# A nanobody against an Actinomycetes AAA family ATPase

A loop glutamate stands out on this AAA family ATPase from Actinomycetes: asparagine, arginine and tyrosine side chains from the starting nanobody all converge on it. The structures and binding effects described here are all computed, and would need testing at the bench.

Target sequence: MDYPSPLPFRRNAPLPVRRIEELGVEPADRRRWPATIPAVRNVLDQGLDLERLTVIVGENGSGKSTLVEAIAEAYGLNPEGGTHNARHSTQRTESGLAENLKLIRAGGASRKGVFLRAETMHGHFAYLDSIADQNTASDRNNFQSHGESFIEYFSHRSRINGLWIFDEAESALSFNGCLLLMAQVTRLLEDGCQVIMSTHSPLLASLAGADSPVDETMILQLDDFGIHHKEYDDLALVQDWRRFLEEPGGYLRHLI

Starting nanobody: QVQLQESGGGLVQPGGSLRLSCAASGSIIKNYRIGWYRQPPGKQREWVATINTHGRTYYADSVKGRFAISRDNAKNTVYLQMNDLKPEDTAVYYCNAKKKRASSWGQGTQVTVSS

Modelled complex:
Amino acid sequence: MDYPSPLPFRRNAPLPVRRIEELGVEPADRRRWPATIPAVRNVLDQGLDLERLTVIVGENGSGKSTLVEAIAEAYGLNPEGGTHNARHSTQRTESGLAENLKLIRAGGASRKGVFLRAETMHGHFAYLDSIADQNTASDRNNFQSHGESFIEYFSHRSRINGLWIFDEAESALSFNGCLLLMAQVTRLLEDGCQVIMSTHSPLLASLAGADSPVDETMILQLDDFGIHHKEYDDLALVQDWRRFLEEPGGYLRHLI
Amino acid sequence: QVQLQESGGGLVQPGGSLRLSCAASGSIIKNYRIGWYRQPPGKQREWVATINTHGRTYYADSVKGRFAISRDNAKNTVYLQMNDLKPEDTAVYYCNAKKKRASSWGQGTQVTVSS
């Protein structure tokens, strides 16, 4: 009985997408949406290098989802989310941006991937949040049945050694639910997967910070002026939350 | 454990240039993510530039186009070339070497941009 050697679960596995460029035979008209979005125009004009962990932050309308959806579609994933790799049945995003993108792969990299969106993950994260509640022993039998199902879901998908894309997958999670999701993402990274993550969460963004499980990290802040490289502590998101939490009363007095 | 020594700071007029050096000992610098950070007077330390283990460079917006980070593996040293200096660049500049969760900081070098 010969098992093929598993792909090395190594932190240095080749990147499924090391860079994004404009596809030379399909140039985008910079005067038409989505190329009018500054972040999208930056990618088309300059290309974008990606790392083992790339975290994308920015307000709604900054191009986060447009870019992440286009990367997922160009990679061959269903733009509505999931693990579907059928090229013949891939639906197009409304933006059409994927048609203008060339994804540059490292030699020997996996072609597998998973695209996880808030909509498709709602039930799974609600369950994850329910088991993060540290409530009583009376729920243990119930958790064992649902916990095994949910653990099997992630275990089954964690065998996909390749590109994982998260589009605001934390949107309904509690603090502890986010910590559990962070633990899952850490395992993916340690197993050599590549992760692209759009998020509003300072918790999830911290995976690219000082205590990252990998050395190859990048944080991109998207705004009306384009794409900006940041370190975690310099993110506006992080600074705003720190300022508020340092003295909430200062803010609350000015609301009245 | 890698040890870092910054040098090259000083007083400079606006529009001038300086080159900071971060010399490493005790380990090979090319295996580390190297960052320059600065702490302006009375403010928190802020990120300036990074060179990763593959030689890719990243810059904060405030210095992009004016500063350049580079690495000389033969000298085990990382540099920060600072051009077109402005009064707001006044700060103590630190280098940081990171490998996984291990992090080492230098002692800092003062840069003052003043007429």
């Amino acid at each position: 009985m010969d098992y093929p050697s598993p792909l090395p679960f190594r932190r240095n596995a080749p990147l499924p997408v090391r860079r994004i460029e404009e596809l030379g035979v399909e140039p985008a008209d910079r005067r038409r949406w989505p190329a009018t979005i500054p972040a999208v125009r930056n990618v088309l004009d300059q290309g974008l290098d990606l790392e083992r962990l790339t975290v994308i932050v920015g307000e709604n309308g900054s191009g986060k989802s447009t870019l992440v959806e286009a990367i997922a579609e160009a990679y061959g994933l269903n733009p509505e989310g999931g693990t579907h790799n059928a090229r013949h049945s891939t639906q197009r995003t409304e933006s059409g941006l994927a048609e203008n993108l060339k994804l540059i792969r490292a030699g020997g990299a996996s072609r597998k991937g998973v695209f996880l969106r808030a909509e498709t993950m709602h039930g799974h994260f609600a369950y994850l949040d329910s088991i993060a509640d540290q409530n009583t022993a009376s729920d243990r039998n119930n958790f064992q049945s649902h916990g095994e199902s949910f653990i099997e879901y992630f275990s089954h998908r964690s065998r996909i050694n390749g590109l994982w894309i998260f589009d605001e997958a934390e949107s309904a999670l509690s603090f502890n639910g986010c910590l559990l999701l962070m633990a899952q993402v850490t395992r993916l990274l340690e197993d050599g997967c590549q992760v692209i993550m759009s998020t509003h969460s300072p918790l999830l963004a911290s995976l690219a910070g000082a205590d990252s499980p990998v050395d190859e990290t990048m944080i991109l802040q998207l705004d009306d002026f384009g794409i900006h490289h940041k370190e975690y502590d310099d993110l506006a998101l992080v600074q705003d939350w720190r300022r508020f939490l340092e003295e909430p009363g200062g803010y609350l007095r000015h609301l009245i | 454990q890698v040890q870092l020594q910054e040098s090259g700071g000083g007083l400079v007029q606006p529009g001038g240039s300086l080159r900071l050096s971060c010399a490493a000992s005790g380990s090979i610098i090319k295996n580390y993510r190297i960052g320059w950070y600065r702490q302006p007077p009375g403010k928190q330390r802020e990120w300036v530039a990074t060179i990763n283990t593959h030689g890719r460079t990243y810059y904060a917006d405030s210095v992009k186009g004016r500063f350049a980070i580079s690495r000389d593996n033969a000298k085990n040293t990382v540099y920060l070339q600072m051009n077109d200096l402005k009064p707001e660049d006044t700060a103590v500049y630190y280098c940081n070497a990171k490998k996984k969760r291990a992090s080492s900081w230098g002692q800092g070098t003062q840069v003052t941009v003043s007429s």

Numbering is sequential along each chain and follows no antibody scheme. The glutamate is the target's E51, part of a largely acidic site built mostly from loops and strands. Each step is compared with the working design, the best one found up to that point.

## Step 1: T53->K

The predicted verdict on T53->K is essentially unchanged binding. In CDR2, T53 has no stable contact with the target, while the lysine rests against the target's E216 and forms a salt bridge with it. The cost of removing water from both charges may cancel the gain. The working design keeps T53.

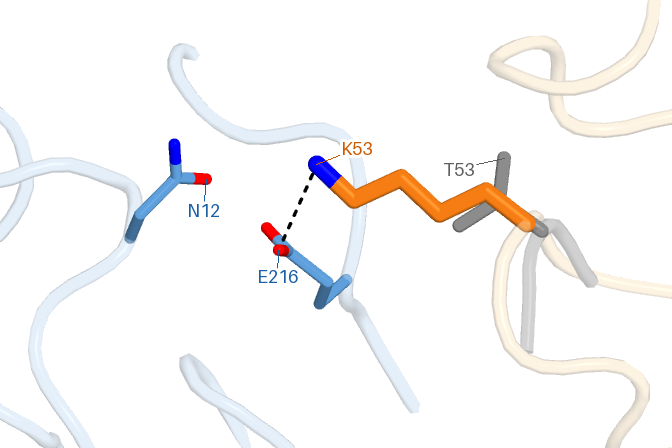
T53->K near the target's N12 and E216, with the old side chain gray, the new one orange and target residues blue. In every panel, a dashed line is a polar contact in that particular model; the text counts only contacts that most of the models share.

## Step 2: K98->M

With K98->M, predicted affinity is far lower than the working design's. K98, in CDR3, hydrogen-bonds to the backbone of the target's G209 and lies against its A210. Methionine has a similar shape but no charged, hydrogen-donating tip, which may be what this backbone needs. The variant cannot be placed reliably on the target and is dropped.

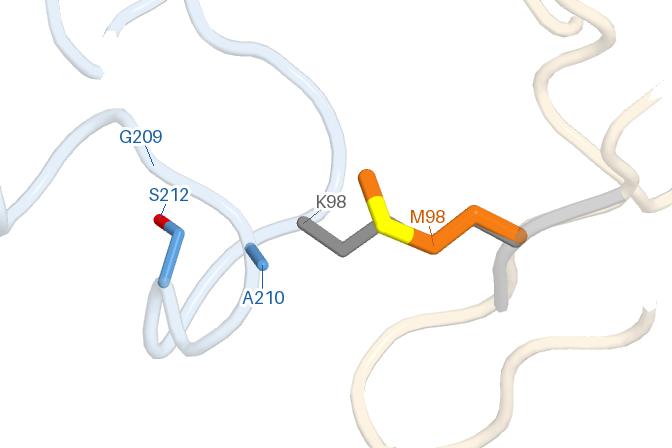
K98->M, with the variant overlaid on the earlier pose, beside the target's G209, A210 and S212.

## Step 3: R56->H + Y58->H

For R56->H + Y58->H, the model expects binding to fall sharply. Both positions are in CDR2. R56 forms a salt bridge with the target's E51, touches its D49 and hydrogen-bonds to its L50 backbone. Y58 hydrogen-bonds to the same glutamate and leans on the target's M218 and H229. Histidine, shorter and mostly neutral, may struggle in either role, but no dependable complex emerges and the effects cannot be separated. Neither change is kept.

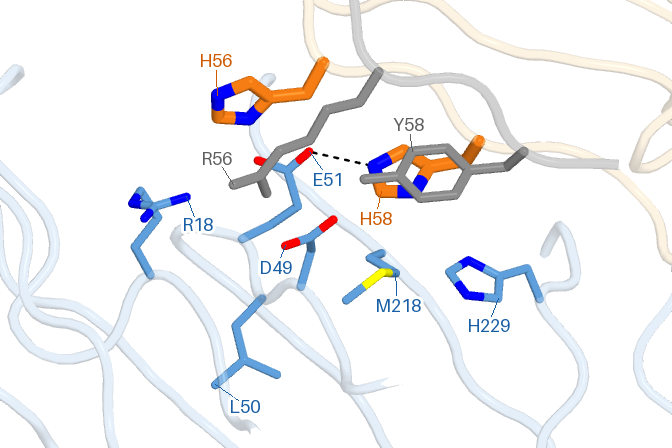
R56->H + Y58->H with the target's R18, D49, L50, E51, M218 and H229.

## Step 4: R33->H + Y58->F

Predicted affinity after R33->H + Y58->F stands far below that of the working design. R33, in CDR1, pairs with the target's E231 and hydrogen-bonds to its T217 backbone. Histidine gives up that reach and most of the charge, while phenylalanine lacks the hydroxyl that Y58 offers the target's E51. Either loss could matter, and the variant's placement is too uncertain to say more. It is set aside.

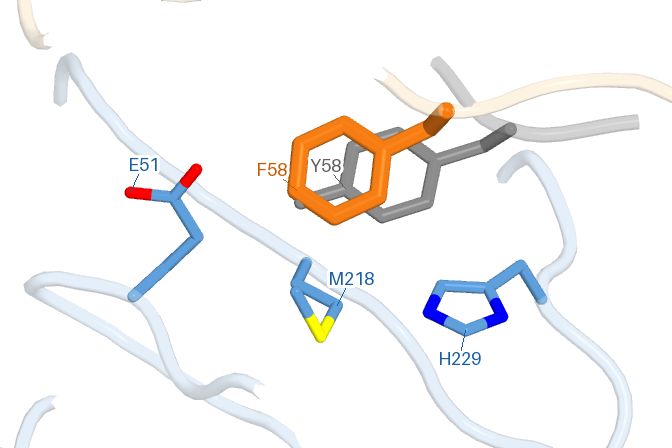
Y58->F among the target's E51, M218 and H229.

## Step 5: H54->S

Against the working design, H54->S is predicted to bind more strongly. H54, in CDR2, presses and hydrogen-bonds against the target's E216, which serine only grazes. However, the binder's T53 now hydrogen-bonds to that glutamate, and its R101 gains a salt bridge to the target's E190 and contact with its P213. The smaller side chain may let the nanobody settle more comfortably. S54 joins the working design.

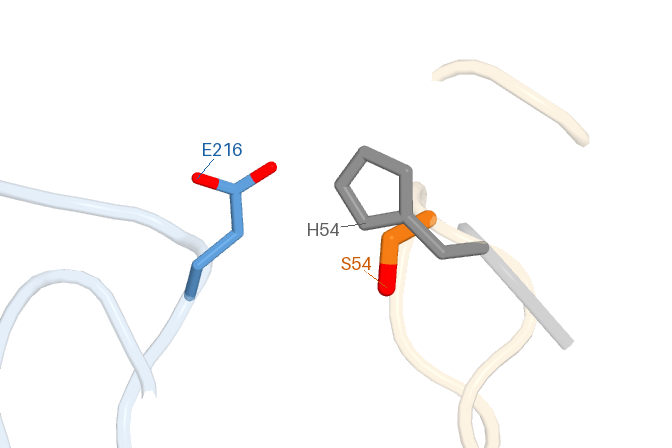
H54->S beside the target's E216.

## Step 6: N52->S + Y59->H

The computed verdict on N52->S + Y59->H is greatly reduced binding. In CDR2, N52 hydrogen-bonds to the target's E51, but serine hardly reaches it. Y59 only brushes the target's H229, and histidine there makes no lasting contact. These modest losses do not readily explain so large a drop. Both changes are discarded.

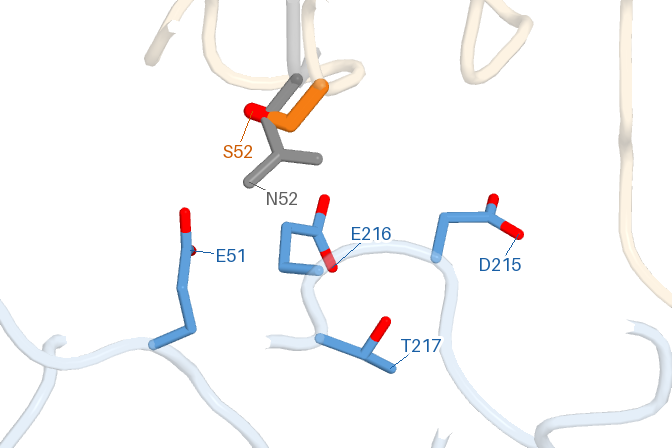
N52->S near the target's E51, D215, E216 and T217.

## Step 7: Y58->R

The Y58->R variant has much lower predicted affinity. Arginine might seem a natural partner for the target's E51, but tyrosine both hydrogen-bonds to it and lays a ring against the target's M218 and H229. A flexible, charged chain probably cannot reproduce that fit. No trustworthy binding geometry is found, and Y58 stays.

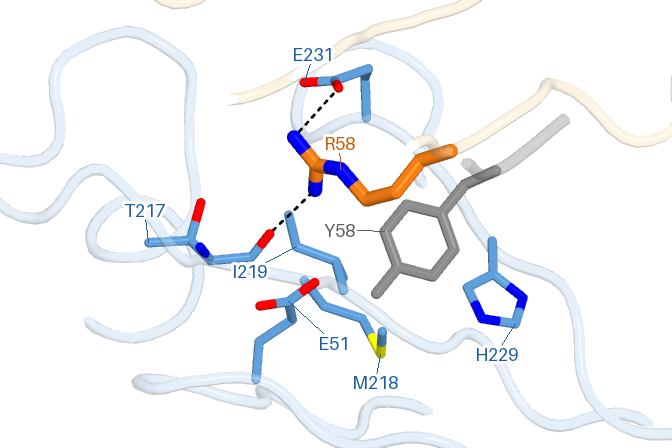
Y58->R with the target's E51, T217, M218, I219, H229 and E231.

## Step 8: T50->K + R101->W

For T50->K + R101->W, binding is expected to fall. In CDR2, T50 hydrogen-bonds to the target's E231; lysine makes this a salt bridge and also bonds to the target's T217. The binder's R33 loses those same partners and turns to the backbone of the target's A210, S212 and V214, suggesting that the lysine displaces it. In CDR3, tryptophan keeps R101's contact with the target's P213 but loses its E190 salt bridge and D211 contact. Either change could be responsible, and neither is retained.

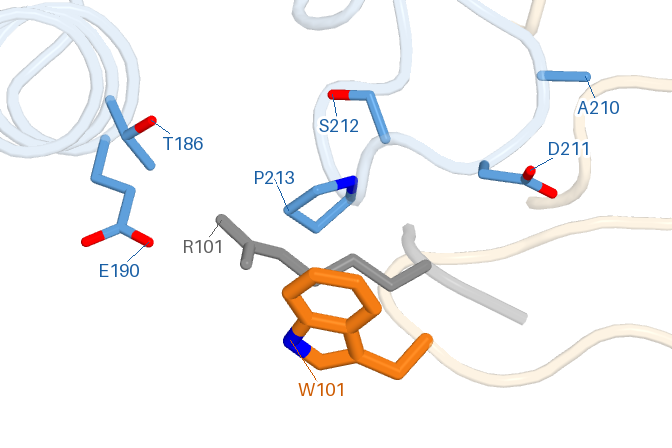
R101->W near the target's T186, E190, A210, D211, S212 and P213.

## Step 9: Y58->H

Modelled affinity after Y58->H alone sits well below the working design's, a large loss. Histidine hydrogen-bonds to the target's E51 and H229 and still touches its M218, but no longer packs against the first two. The contacts that the binder's T53 and R101 gained in step 5 also vanish. The smaller ring may fail to hold the nanobody in position. Tyrosine remains.

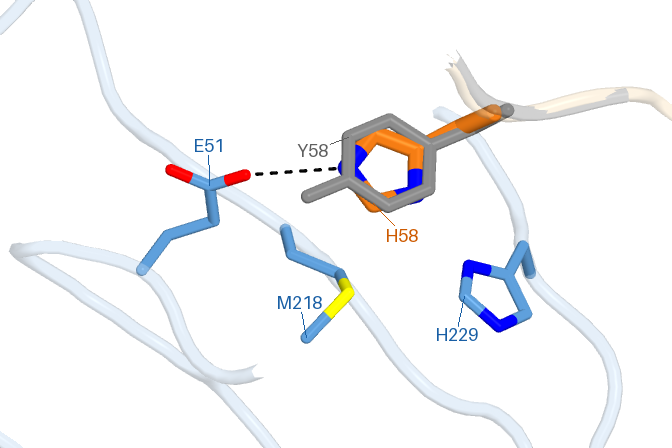
Y58->H among the target's E51, M218 and H229.

## Step 10: Y58->K

Y58->K is predicted to be far weaker than the working design. Lysine forms a salt bridge with the target's E51 and touches its D49, but abandons the tyrosine's contacts with M218 and H229. The nanobody shifts, and its framework residue W47 comes away from the target's K230 and E231. Charge pairing seems a poor replacement for the ring's fit, and the change is rejected.

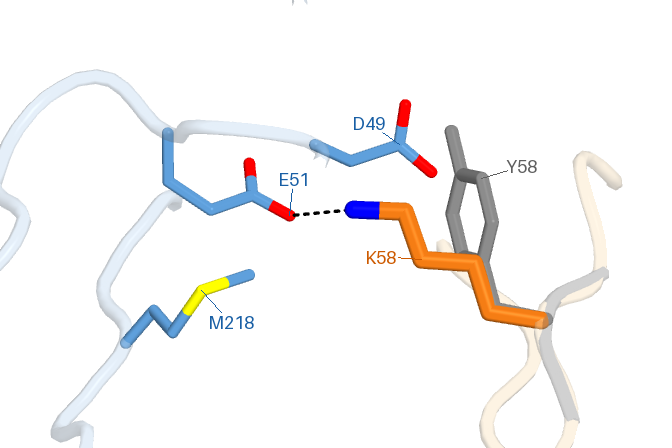
Y58->K, with the old binder overlaid on the new pose, beside the target's D49, E51 and M218.

## Step 11: K100->R

The predicted verdict on K100->R is improved binding. K100, in CDR3, hydrogen-bonds through its own backbone to the target's D215. Arginine preserves this and adds, on the target, a salt bridge to E190, a hydrogen bond to the P213 backbone and packing against V214 and R11. Its broad, flat tip probably gains enough to offset the like charge of that nearby arginine. Elsewhere, the binder's R33 picks up a salt bridge to the target's E216, though it and K98 each give up a hydrogen bond. R100 is carried forward.

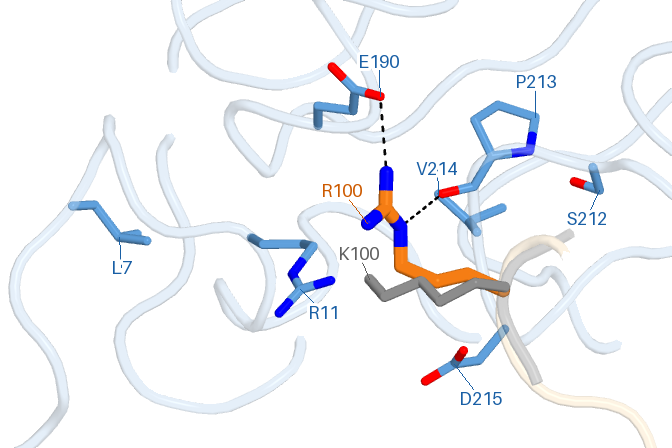
K100->R with the target's L7, R11, E190, S212, P213, V214 and D215.

## Step 12: N52->T + K98->R

With N52->T + K98->R, predicted affinity is higher. Threonine loses N52's hydrogen bond to the target's E51 but still rests on its E216. K98 by now only skims the target's G209 and A210, whereas arginine packs against A210 and hydrogen-bonds to the target's T217 and its A208 and G209 backbone. Arginine's spread of donors plausibly suits this loop, although the gain belongs to the pair. Both changes enter the working design.

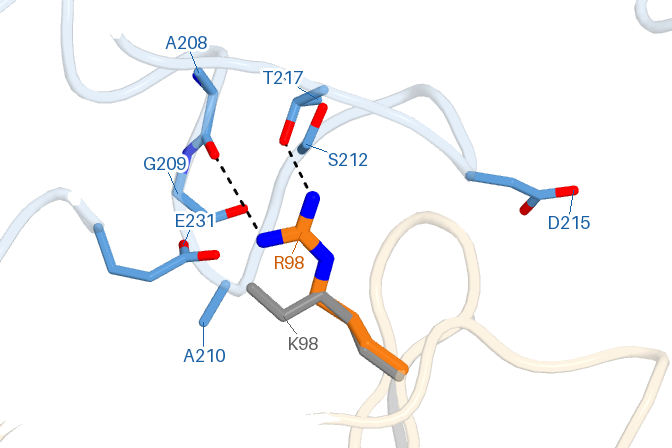
K98->R with the target's A208, G209, A210, S212, D215, T217 and E231.

## Step 13: R98->L

For R98->L, the model expects a steep fall in binding. Leucine still touches the target's A210 but cannot make arginine's hydrogen bonds. Nearby, the binder's R100 loses contact with the target's V214, and its R101 loses its bonds to the target's E190 and S212. As with methionine, a nonpolar side chain seems unable to secure CDR3. R98 stays.

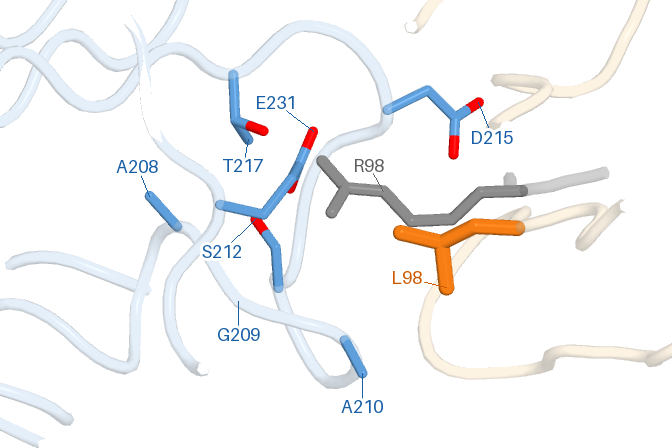
R98->L with the target's A208, G209, A210, S212, D215, T217 and E231.

## Step 14: R56->H + R101->H

Computed affinity after R56->H + R101->H stands below that of the working design. H56 touches the target's D49 and hydrogen-bonds to its E51, but loses R56's salt bridges to both and its bonds to the target's R18 and L50 backbone. H101 keeps R101's contacts with the target's S212 and P213, but not the salt bridge to E190. Lost charge pairing at either position could explain the decline. Both arginines stay.

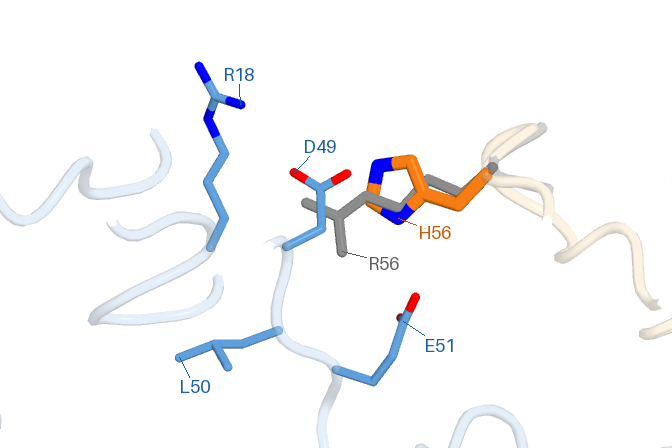
R56->H beside the target's R18, D49, L50 and E51.

## The final design

The best design overall carries N52->T + H54->S + K98->R + K100->R. It is predicted to bind far better than the starting nanobody, with a confidently modelled interface.

Final sequence: QVQLQESGGGLVQPGGSLRLSCAASGSIIKNYRIGWYRQPPGKQREWVATITTSGRTYYADSVKGRFAISRDNAKNTVYLQMNDLKPEDTAVYYCNARKRRASSWGQGTQVTVSS

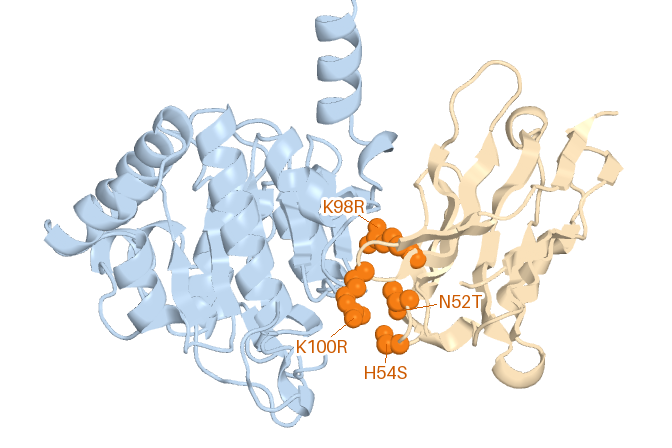
The final complex, with the target pale blue, the binder pale orange and side chains that differ from the start as orange spheres.

## What this target wants

The predictions favor tyrosine at binder position 58, where it hydrogen-bonds to the target's E51 and covers M218 and H229. Histidine, lysine and arginine each fare much worse there.

They also favor arginine along the target's loops. The binder's R98 donates hydrogen bonds to the A208 and G209 backbone, and its R100 lies against P213 and V214. Its R33 pairs with the target's E216 and E231, R56 with D49 and E51, and R101 with E190, although these three arginines are only ever replaced alongside another change.

Near the target's E216, the favored binder residues are small and polar: T52, T53 and S54. Framework residues W47 and D61, never varied, hold the target's H228 to E231 stretch.

The predictions argue against nonpolar side chains at binder position 98, against replacing Y58, and against adding positive charge simply because the site is acidic. The lysines at binder positions 50, 53 and 58 all form salt bridges, yet none of those variants improves predicted binding.